# Mutating a nanobody against head decoration protein

The target is head decoration protein: MTPDQALASHRRMLAQAGSGAVLVRRYAGKGVSRAIVAEASALAKVTMYKPEQLVGGIVQGDRKAIVLVDPDAAVAPGQVALTAMLPLSNDDKLVISGREAAIQGVDDQARRIHGVLIALEIQVRG

The starting nanobody binder, numbered sequentially like the target: DVQLQESGGGLVQAGGSLRLSCAASGSVFSNSLLGWWRQAPGKEREFVARINSNGDPVLADSVKGRFTISIDSAENTLALQMNRLKPEDTAVYYCFAIVQGDYWGQGTQVTVSS

Predicted starting complex, target first:
Amino acid sequence: MTPDQALASHRRMLAQAGSGAVLVRRYAGKGVSRAIVAEASALAKVTMYKPEQLVGGIVQGDRKAIVLVDPDAAVAPGQVALTAMLPLSNDDKLVISGREAAIQGVDDQARRIHGVLIALEIQVRG
Amino acid sequence: DVQLQESGGGLVQAGGSLRLSCAASGSVFSNSLLGWWRQAPGKEREFVARINSNGDPVLADSVKGRFTISIDSAENTLALQMNRLKPEDTAVYYCFAIVQGDYWGQGTQVTVSS
């Protein structure tokens, strides 16, 4: 399976799950000067963790976002491609249904094909 | 690896204009976000303007109508045209880029005298 085929497969999976767009948001600056420096839209499937998954640093109320890394996705006005924002960190935020959630962890290894990143698995809180 | 170099700063009287430039390495102008931040003495660095690779600008409210951000693809540079400058615009102006990493220039001083 090629990276392009894997991307198309994930795109179809996200469409079947009724997935919508999320924003990946990055801030810079401190205190009153803290401001949004970048945003990227991406298709994502957002689900709750099952009770048996509430181990380690995962607590009840956390959500898992599978976020597609599509280098060919259209870039909305005032935004940047998600690929330009990689790698993400816990200082970044995910905006889901208009509400900002704190990133608790980013897995950028599990969804690779031949080393090419297809999707991120992101743990969010809030 | 991305390198950013600012130029065009200097001393200007209130009401005057300056044009800042930021030279950037290679292909940084595709799939990127570029912009300007500034830092006045004793203050935190604050956002001024940004522009994406499609040419869509966002400016801070304090500079809207006075500053214009643009990309000059022929010269591979980011520009900030600053008009109707005020003493409160006095700061070190930093170029920044988001291109699979956050990159900052060394800064260029802008001083606006009354």
């Amino acid at each position: 399976m090629t990276p392009d085929q894997a991307l198309a497969s994930h795109r179809r999976m996200l469409a079947q799950a009724g997935s919508g767009a999320v924003l990946v948001r990055r801030y810079a600056g401190k205190g009153v000067s803290r401001a949004i420096v970048a945003e990227a839209s991406a298709l994502a499937k957002v689900t709750m963790y099952k009770p048996e998954q509430l181990v380690g640093g995962i607590v009840q109320g956390d959500r898992k976002a599978i976020v597609l890394v599509d280098p060919d996705a259209a870039v909305a006005p005032g935004q940047v491609a998600l690929t330009a924002m990689l790698p993400l960190s816990n200082d970044d935020k995910l905006v889901i249904s208009g509400r900002e959630a704190a990133i608790q962890g980013v897995d950028d290894q599990a969804r690779r094909i031949h080393g090419v990143l297809i999707a991120l698995e992101i743990q969010v809180r809030g | 690896d991305v390198q950013l170099q600012e130029s065009g700063g200097g001393l200007v009287q209130a009401g005057g204009s300056l044009r800042l430039s930021c030279a950037a390495s290679g292909s940084v102008f595709s799939n990127s976000l570029l912009g300007w931040w500034r830092q006045a003495p004793g203050k935190e660095r604050e956002f001024v303007a940004r522009i994406n690779s499609n040419g869509d600008p966002v400016l801070a409210d304090s500079v809207k109508g006075r500053f214009t951000i643009s990309i000059d693809s022929a010269e591979n540079t980011l520009a900030l045209q600053m008009n109707r400058l005020k003493p409160e615009d006095t700061a070190v102006y930093y170029c920044f880029a988001i291109v699979q990493g956050d990159y900052w220039g060394q800064g260029t001083q802008v001083t606006v005298s009354s």

Binding was never measured here, and every structure and outcome is a computed prediction.

## Variant 1

Is D56Y+Q100R expected to bind worse than the starting design?

Prediction: Yes, worse. Originally, binder D56 in CDR2 rests against target P77, and the backbone of Q100 in CDR3 hydrogen-bonds to that of target A84. The variant has no reliable modelled placement. Tyrosine may crowd the P77 loop, but either mutation could be responsible.

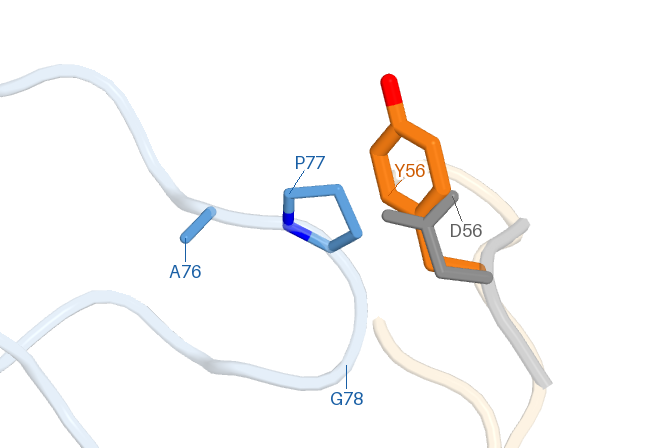
D56Y beside target A76, P77 and G78, with the old side chain gray, the new one orange and target residues blue. Here and below, any dashes link polar atoms that lie close in one sampled model; the description keeps to bonds found in a majority of the models.

## Variant 2

Is predicted binding impaired by S32A+D56Y?

Prediction: Yes, impaired. Binder S32 in CDR1 only grazes target V80 and A84, while D56 lies against target P77. Again the complex is uncertain. Both variants so far share D56Y, which casts suspicion on the bulky ring without isolating it.

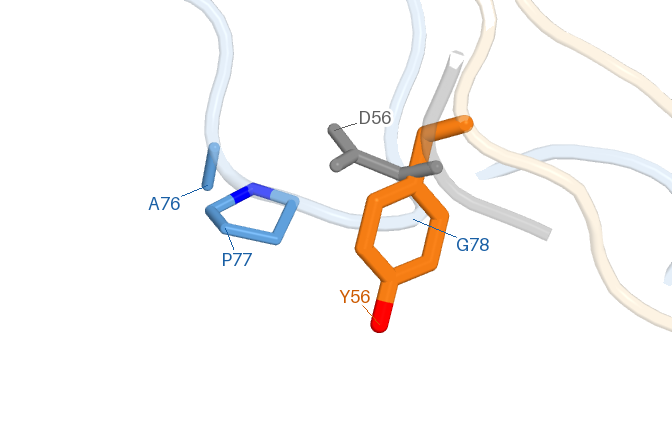
D56Y near target A76, P77 and G78.

## Variant 3

Does L33V+D102N lose or gain predicted affinity?

Prediction: It loses affinity, and the starting design stays ahead. Binder L33 in CDR1 packs against target A38 and V80, and D102 in CDR3 forms a salt bridge with target R26. No dependable pose emerges for the variant. Valine has less reach and asparagine has no charge, so either contact could suffer.

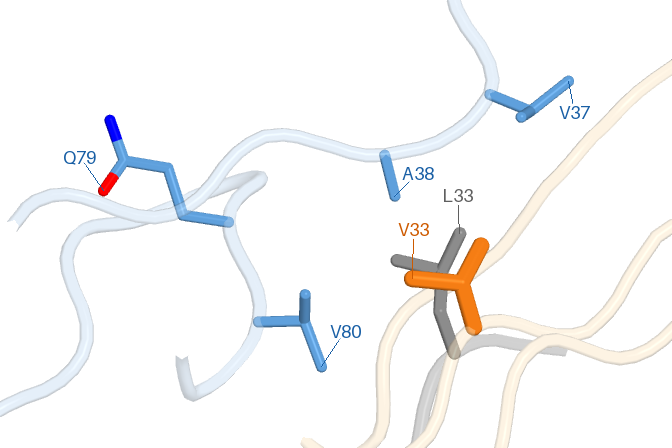
L33V with target V37, A38, Q79 and V80.

## Variant 4

What is the modelled effect of R50T+F96Y on binding?

Prediction: Negative. Binder R50 in CDR2 hydrogen-bonds to the backbone of target I36, and both R50 and F96 in CDR3 lean on target V37. The variant's position is unresolved. Threonine is probably too short to reach that strand, while tyrosine brings a polar hydroxyl near a nonpolar contact.

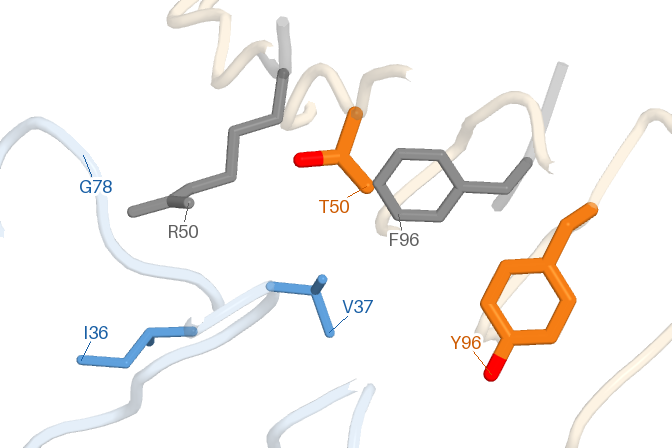
R50T+F96Y with target I36, V37 and G78.

## Variant 5

What verdict does R50I+N54I earn?

Prediction: Unfavourable; computed binding goes down, with no trustworthy pose. Isoleucine cannot supply the side-chain hydrogen bond from binder R50 to target I36. That seems a greater cost than replacing N54 in CDR2, which only brushes target V75, though the mutations are not tested apart.

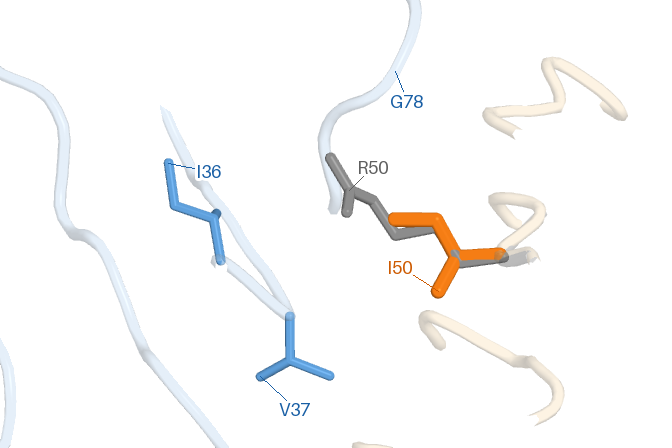
R50I near target I36, V37 and G78, overlaid on the earlier design's pose.

## Variant 6

Is L33M+Q100R expected to bind worse than the best design so far?

Prediction: No, far better, and both mutations are carried forward. Binder M33 keeps leucine's contacts with target A38 and V80 and adds Q79, perhaps because methionine is longer and more flexible. R100 preserves the backbone hydrogen bond to target A84.

Elsewhere, binder N31 in CDR1 gains hydrogen bonds to target T83 and the A81 backbone, and framework F47 now meets target A35. Neither mutation can claim the gain alone, but Q100R, also present in variant 1, is evidently acceptable in this pairing.

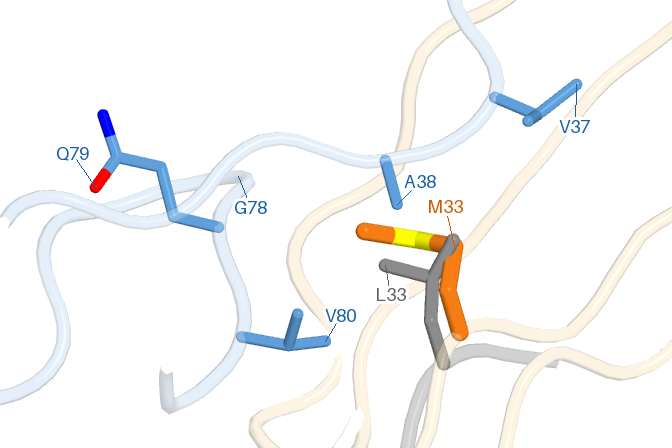
L33M among target V37, A38, G78, Q79 and V80.

## Variant 7

Is predicted binding impaired by N31A+N52A?

Prediction: Yes, severely. Binder N31 hydrogen-bonds to target A81 and T83, while N52 in CDR2 touches target G78 and hydrogen-bonds to the Q79 backbone. Alanine's methyl group cannot make such bonds, which may explain why the variant finds no convincing placement.

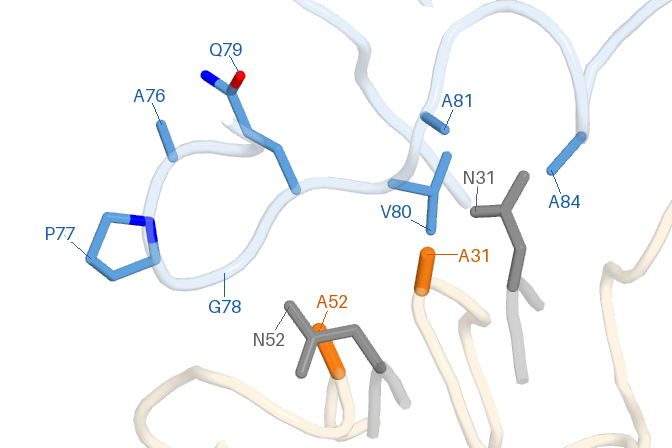
N31A+N52A along target G78, Q79, V80, A81 and A84.

## Variant 8

Does S32T+R50Y lose or gain predicted affinity?

Prediction: It loses a great deal, and its pose is uncertain. Binder S32 hardly meets target V80, whereas R50 lies along target I36 and V37 and hydrogen-bonds to the I36 backbone. A rigid tyrosine may be unable to follow arginine's path, although threonine's added methyl could also matter.

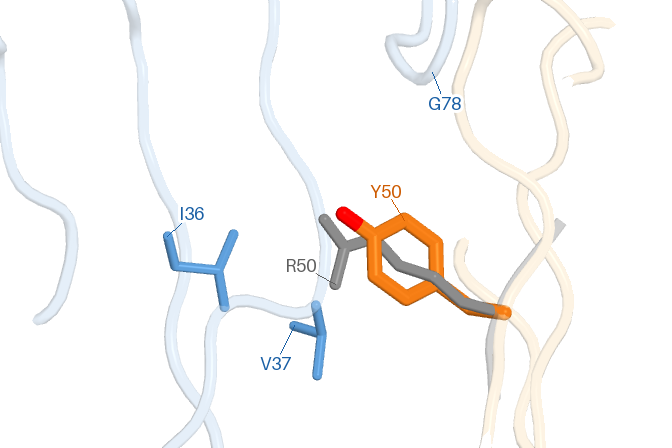
R50Y near target I36, V37 and G78, superimposed on the earlier design's pose.

## Variant 9

What is the modelled effect of N31K+N52F on binding?

Prediction: Negative, strongly so. The binder gives up the compact amides that bond to target Q79, A81 and T83, and no reliable complex results. Phenylalanine has no side-chain hydrogen-bond donor, and lysine may be too long to stand in for asparagine.

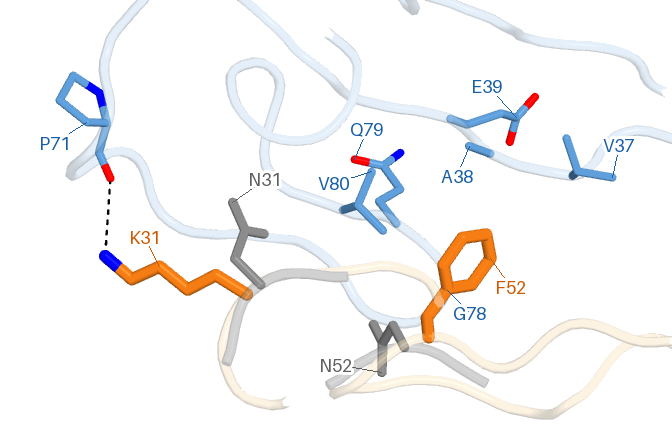
N31K+N52F with target V37, A38, G78, Q79 and V80.

## Variant 10

What verdict does N31I+V99K earn?

Prediction: Very unfavourable; computed binding falls sharply, leaving the pose in doubt. Isoleucine removes the polar group that binder N31 offers target A81 and T83. Lysine adds charge at V99 in CDR3, which only skims target A84. The lost hydrogen bonds are a plausible cause, but not an isolated one.

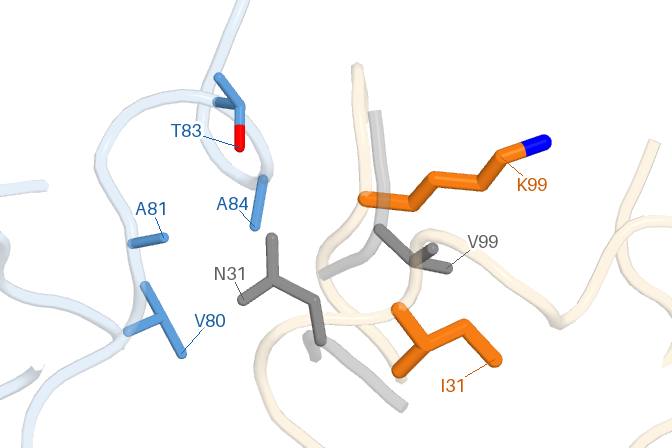
N31I+V99K beside target V80, A81, T83 and A84, overlaid on the earlier design's pose.

## Variant 11

Is N31L+R50S expected to bind worse than the best design so far?

Prediction: Yes, far worse, with no settled placement. Leucine resembles binder N31 in size but cannot replace its bonds to target A81 and T83. Serine is polar but probably too short to reach the target I36 backbone as R50 does.

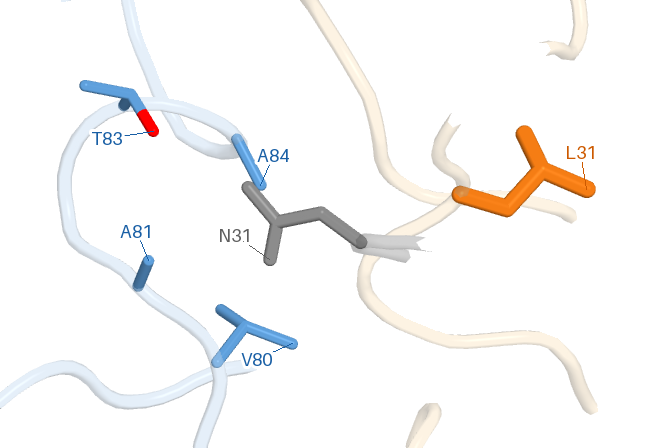
N31L beside target V80, A81, T83 and A84, placed in the earlier design's pose.

## Variant 12

Is predicted binding impaired by M33F+D102E?

Prediction: Yes, greatly, and the complex is unresolved. Binder M33 fits against target A38, Q79 and V80, where a stiff ring may be awkward. Glutamate keeps the charge of D102, but its extra length could misalign the salt bridge with target R26.

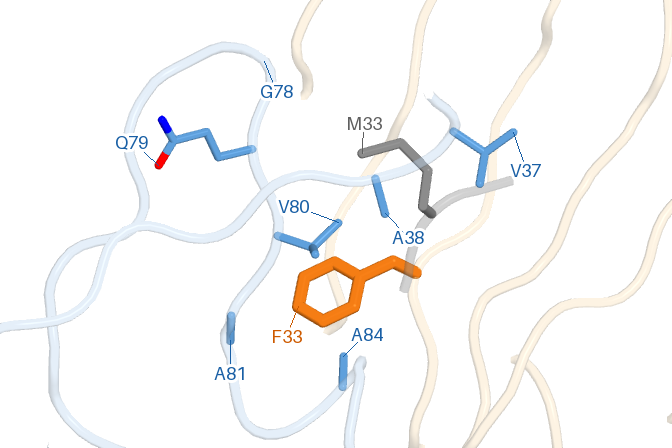
M33F among target A38, Q79, V80 and their neighbours.

## Variant 13

Does R50Y+R100Y lose or gain predicted affinity?

Prediction: It loses heavily and has no dependable pose. Binder R100 bonds to target A84 through its backbone, which tyrosine could in principle do too. The R50 bond to target I36 relies on the side chain, making that replacement the likelier culprit.

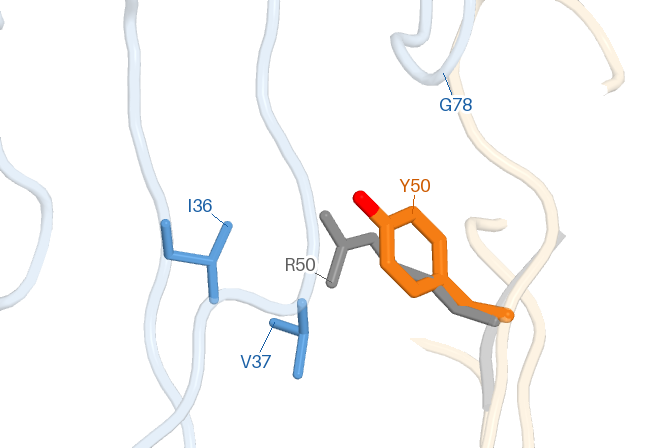
R50Y with target I36, V37 and G78, shown in the earlier design's pose.

## Variant 14

What is the modelled effect of N31L+R50Y on binding?

Prediction: Negative, by a wide margin. The binder loses the side chains that bond to target A81, T83 and I36, and its placement is unclear. R50Y has now fared poorly with three different partners, suggesting that an aromatic ring is no substitute for arginine here.

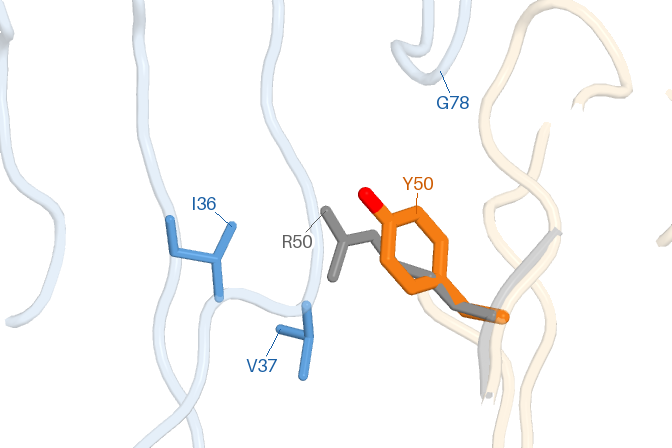
R50Y against target I36, V37 and G78, overlaid on the earlier design's pose.

## Variant 15

What verdict does F96K+I98S earn?

Prediction: Very unfavourable; computed binding drops steeply. Binder F96 and I98, both in CDR3, cover target V37. A charged lysine and a small polar serine would shield that hydrophobic side chain poorly, a likely reason no credible pose appears.

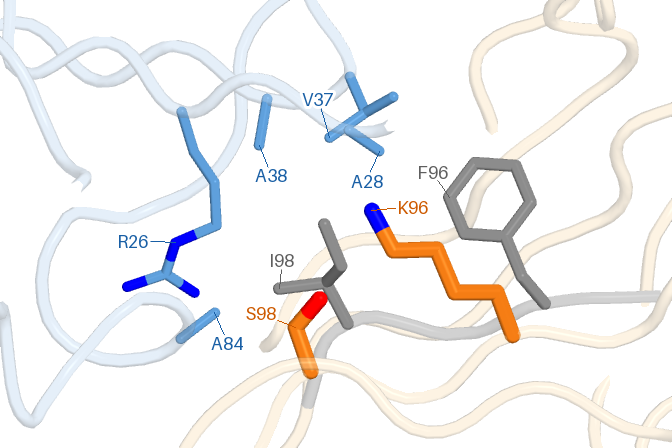
F96K+I98S near target R26, A28, V37, A38 and A84.

## Variant 16

Is S32A+V99A expected to bind worse than the best design so far?

Prediction: No, better, and both mutations join L33M+Q100R. Binder position 32 just grazes target V80 before and after, as position 99 does target A84, so the contacts do not explain the gain. S32A is tolerated here, adding to the suspicion of D56Y in variant 2.

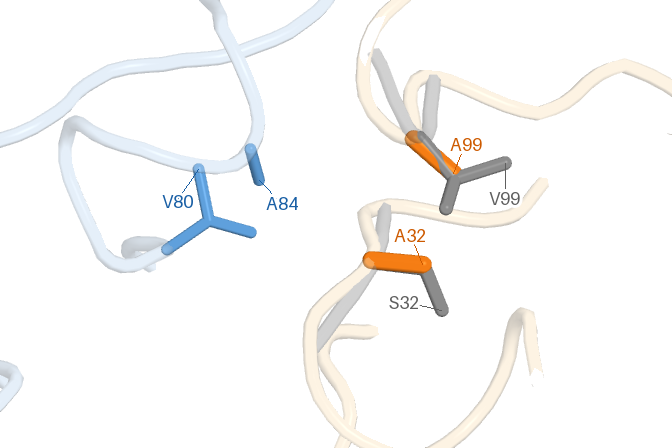
S32A+V99A beside target V80 and A84.

## Variant 17

Is predicted binding impaired by V28I+I98V?

Prediction: Not at all; it is enhanced, and both mutations are kept. Binder position 28 in CDR1 makes no lasting target contact with either side chain. At 98, valine retains the packing that isoleucine now has against target V37, A38 and M85. A smaller hydrophobic residue seems sufficient, though the unchanged contacts leave the improvement unexplained.

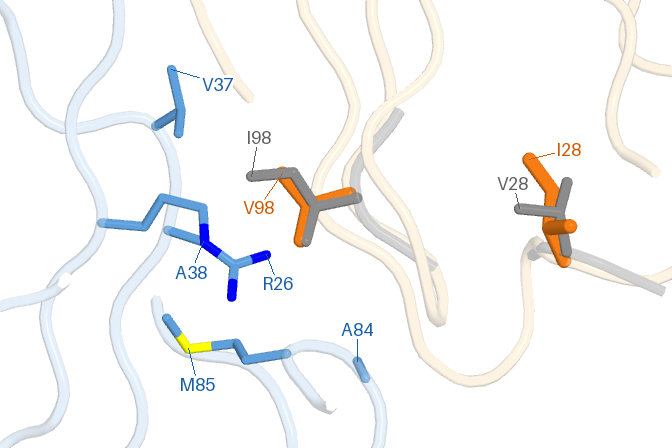
V28I+I98V with target R26, V37, A38, A84 and M85.

## Variant 18

Does N31K+F96L lose or gain predicted affinity?

Prediction: It loses substantially, and neither mutation is kept. Binder N31 hydrogen-bonds to target A81 and T83 and packs against A84, whereas K31 merely brushes target V80 and A84. Binder L96 still meets target V37, but V98 loses target M85. The missing hydrogen bonds are the likeliest cause, consistent with every other replacement of N31, though F96L may contribute.

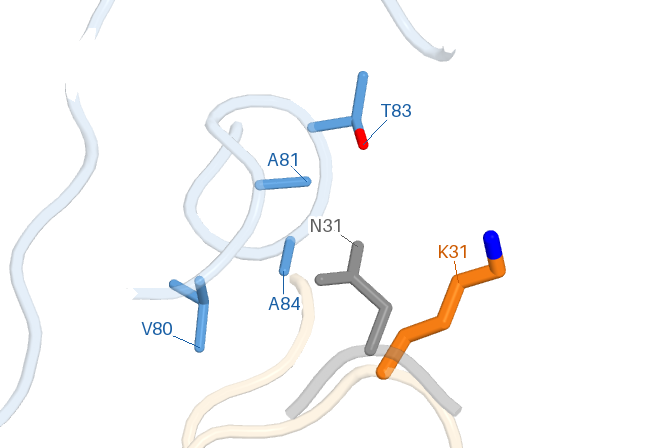
N31K beside target V80, A81, T83 and A84.

## The resulting design

The overall best is variant 17, carrying V28I+S32A+L33M+I98V+V99A+Q100R. It has a confidently modelled interface and is predicted to bind far better than the start.

Its sequence is: DVQLQESGGGLVQAGGSLRLSCAASGSIFSNAMLGWWRQAPGKEREFVARINSNGDPVLADSVKGRFTISIDSAENTLALQMNRLKPEDTAVYYCFAVARGDYWGQGTQVTVSS

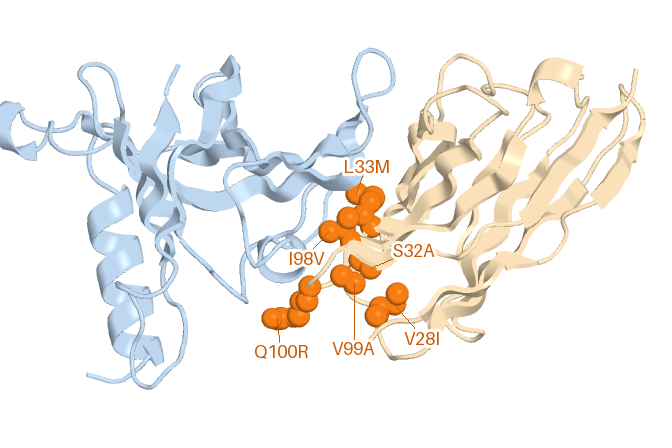
The final complex, with the target pale blue, the binder pale orange and side chains that differ from the start as orange spheres.

## What does this target want from a binder?

The predictions favor nonpolar cover for the target strand around V37, supplied by binder W37, F47, F96 and V98. They also favor a flexible hydrophobic residue, M33, reaching from target A38 to the Q79–V80 loop.

Around that packing, they favor well-placed hydrogen bonds, mostly to the target's backbone: binder R50 to I36, N52 to Q79, D56 to G78, and N31 to A81 and to T83. Binder R100 packs against target T83 and bonds backbone to backbone with A84, while acidic D102 pairs with target R26. Small alanines suit the marginal binder positions 32 and 99.

In the binder, the predictions argue against replacing N31, R50 or N52, putting aromatic rings at 33 or 56, shortening 33 to valine, altering D102, or making 96 and 98 polar. Every mutation was tried in a pair, so these preferences for individual positions remain inferences.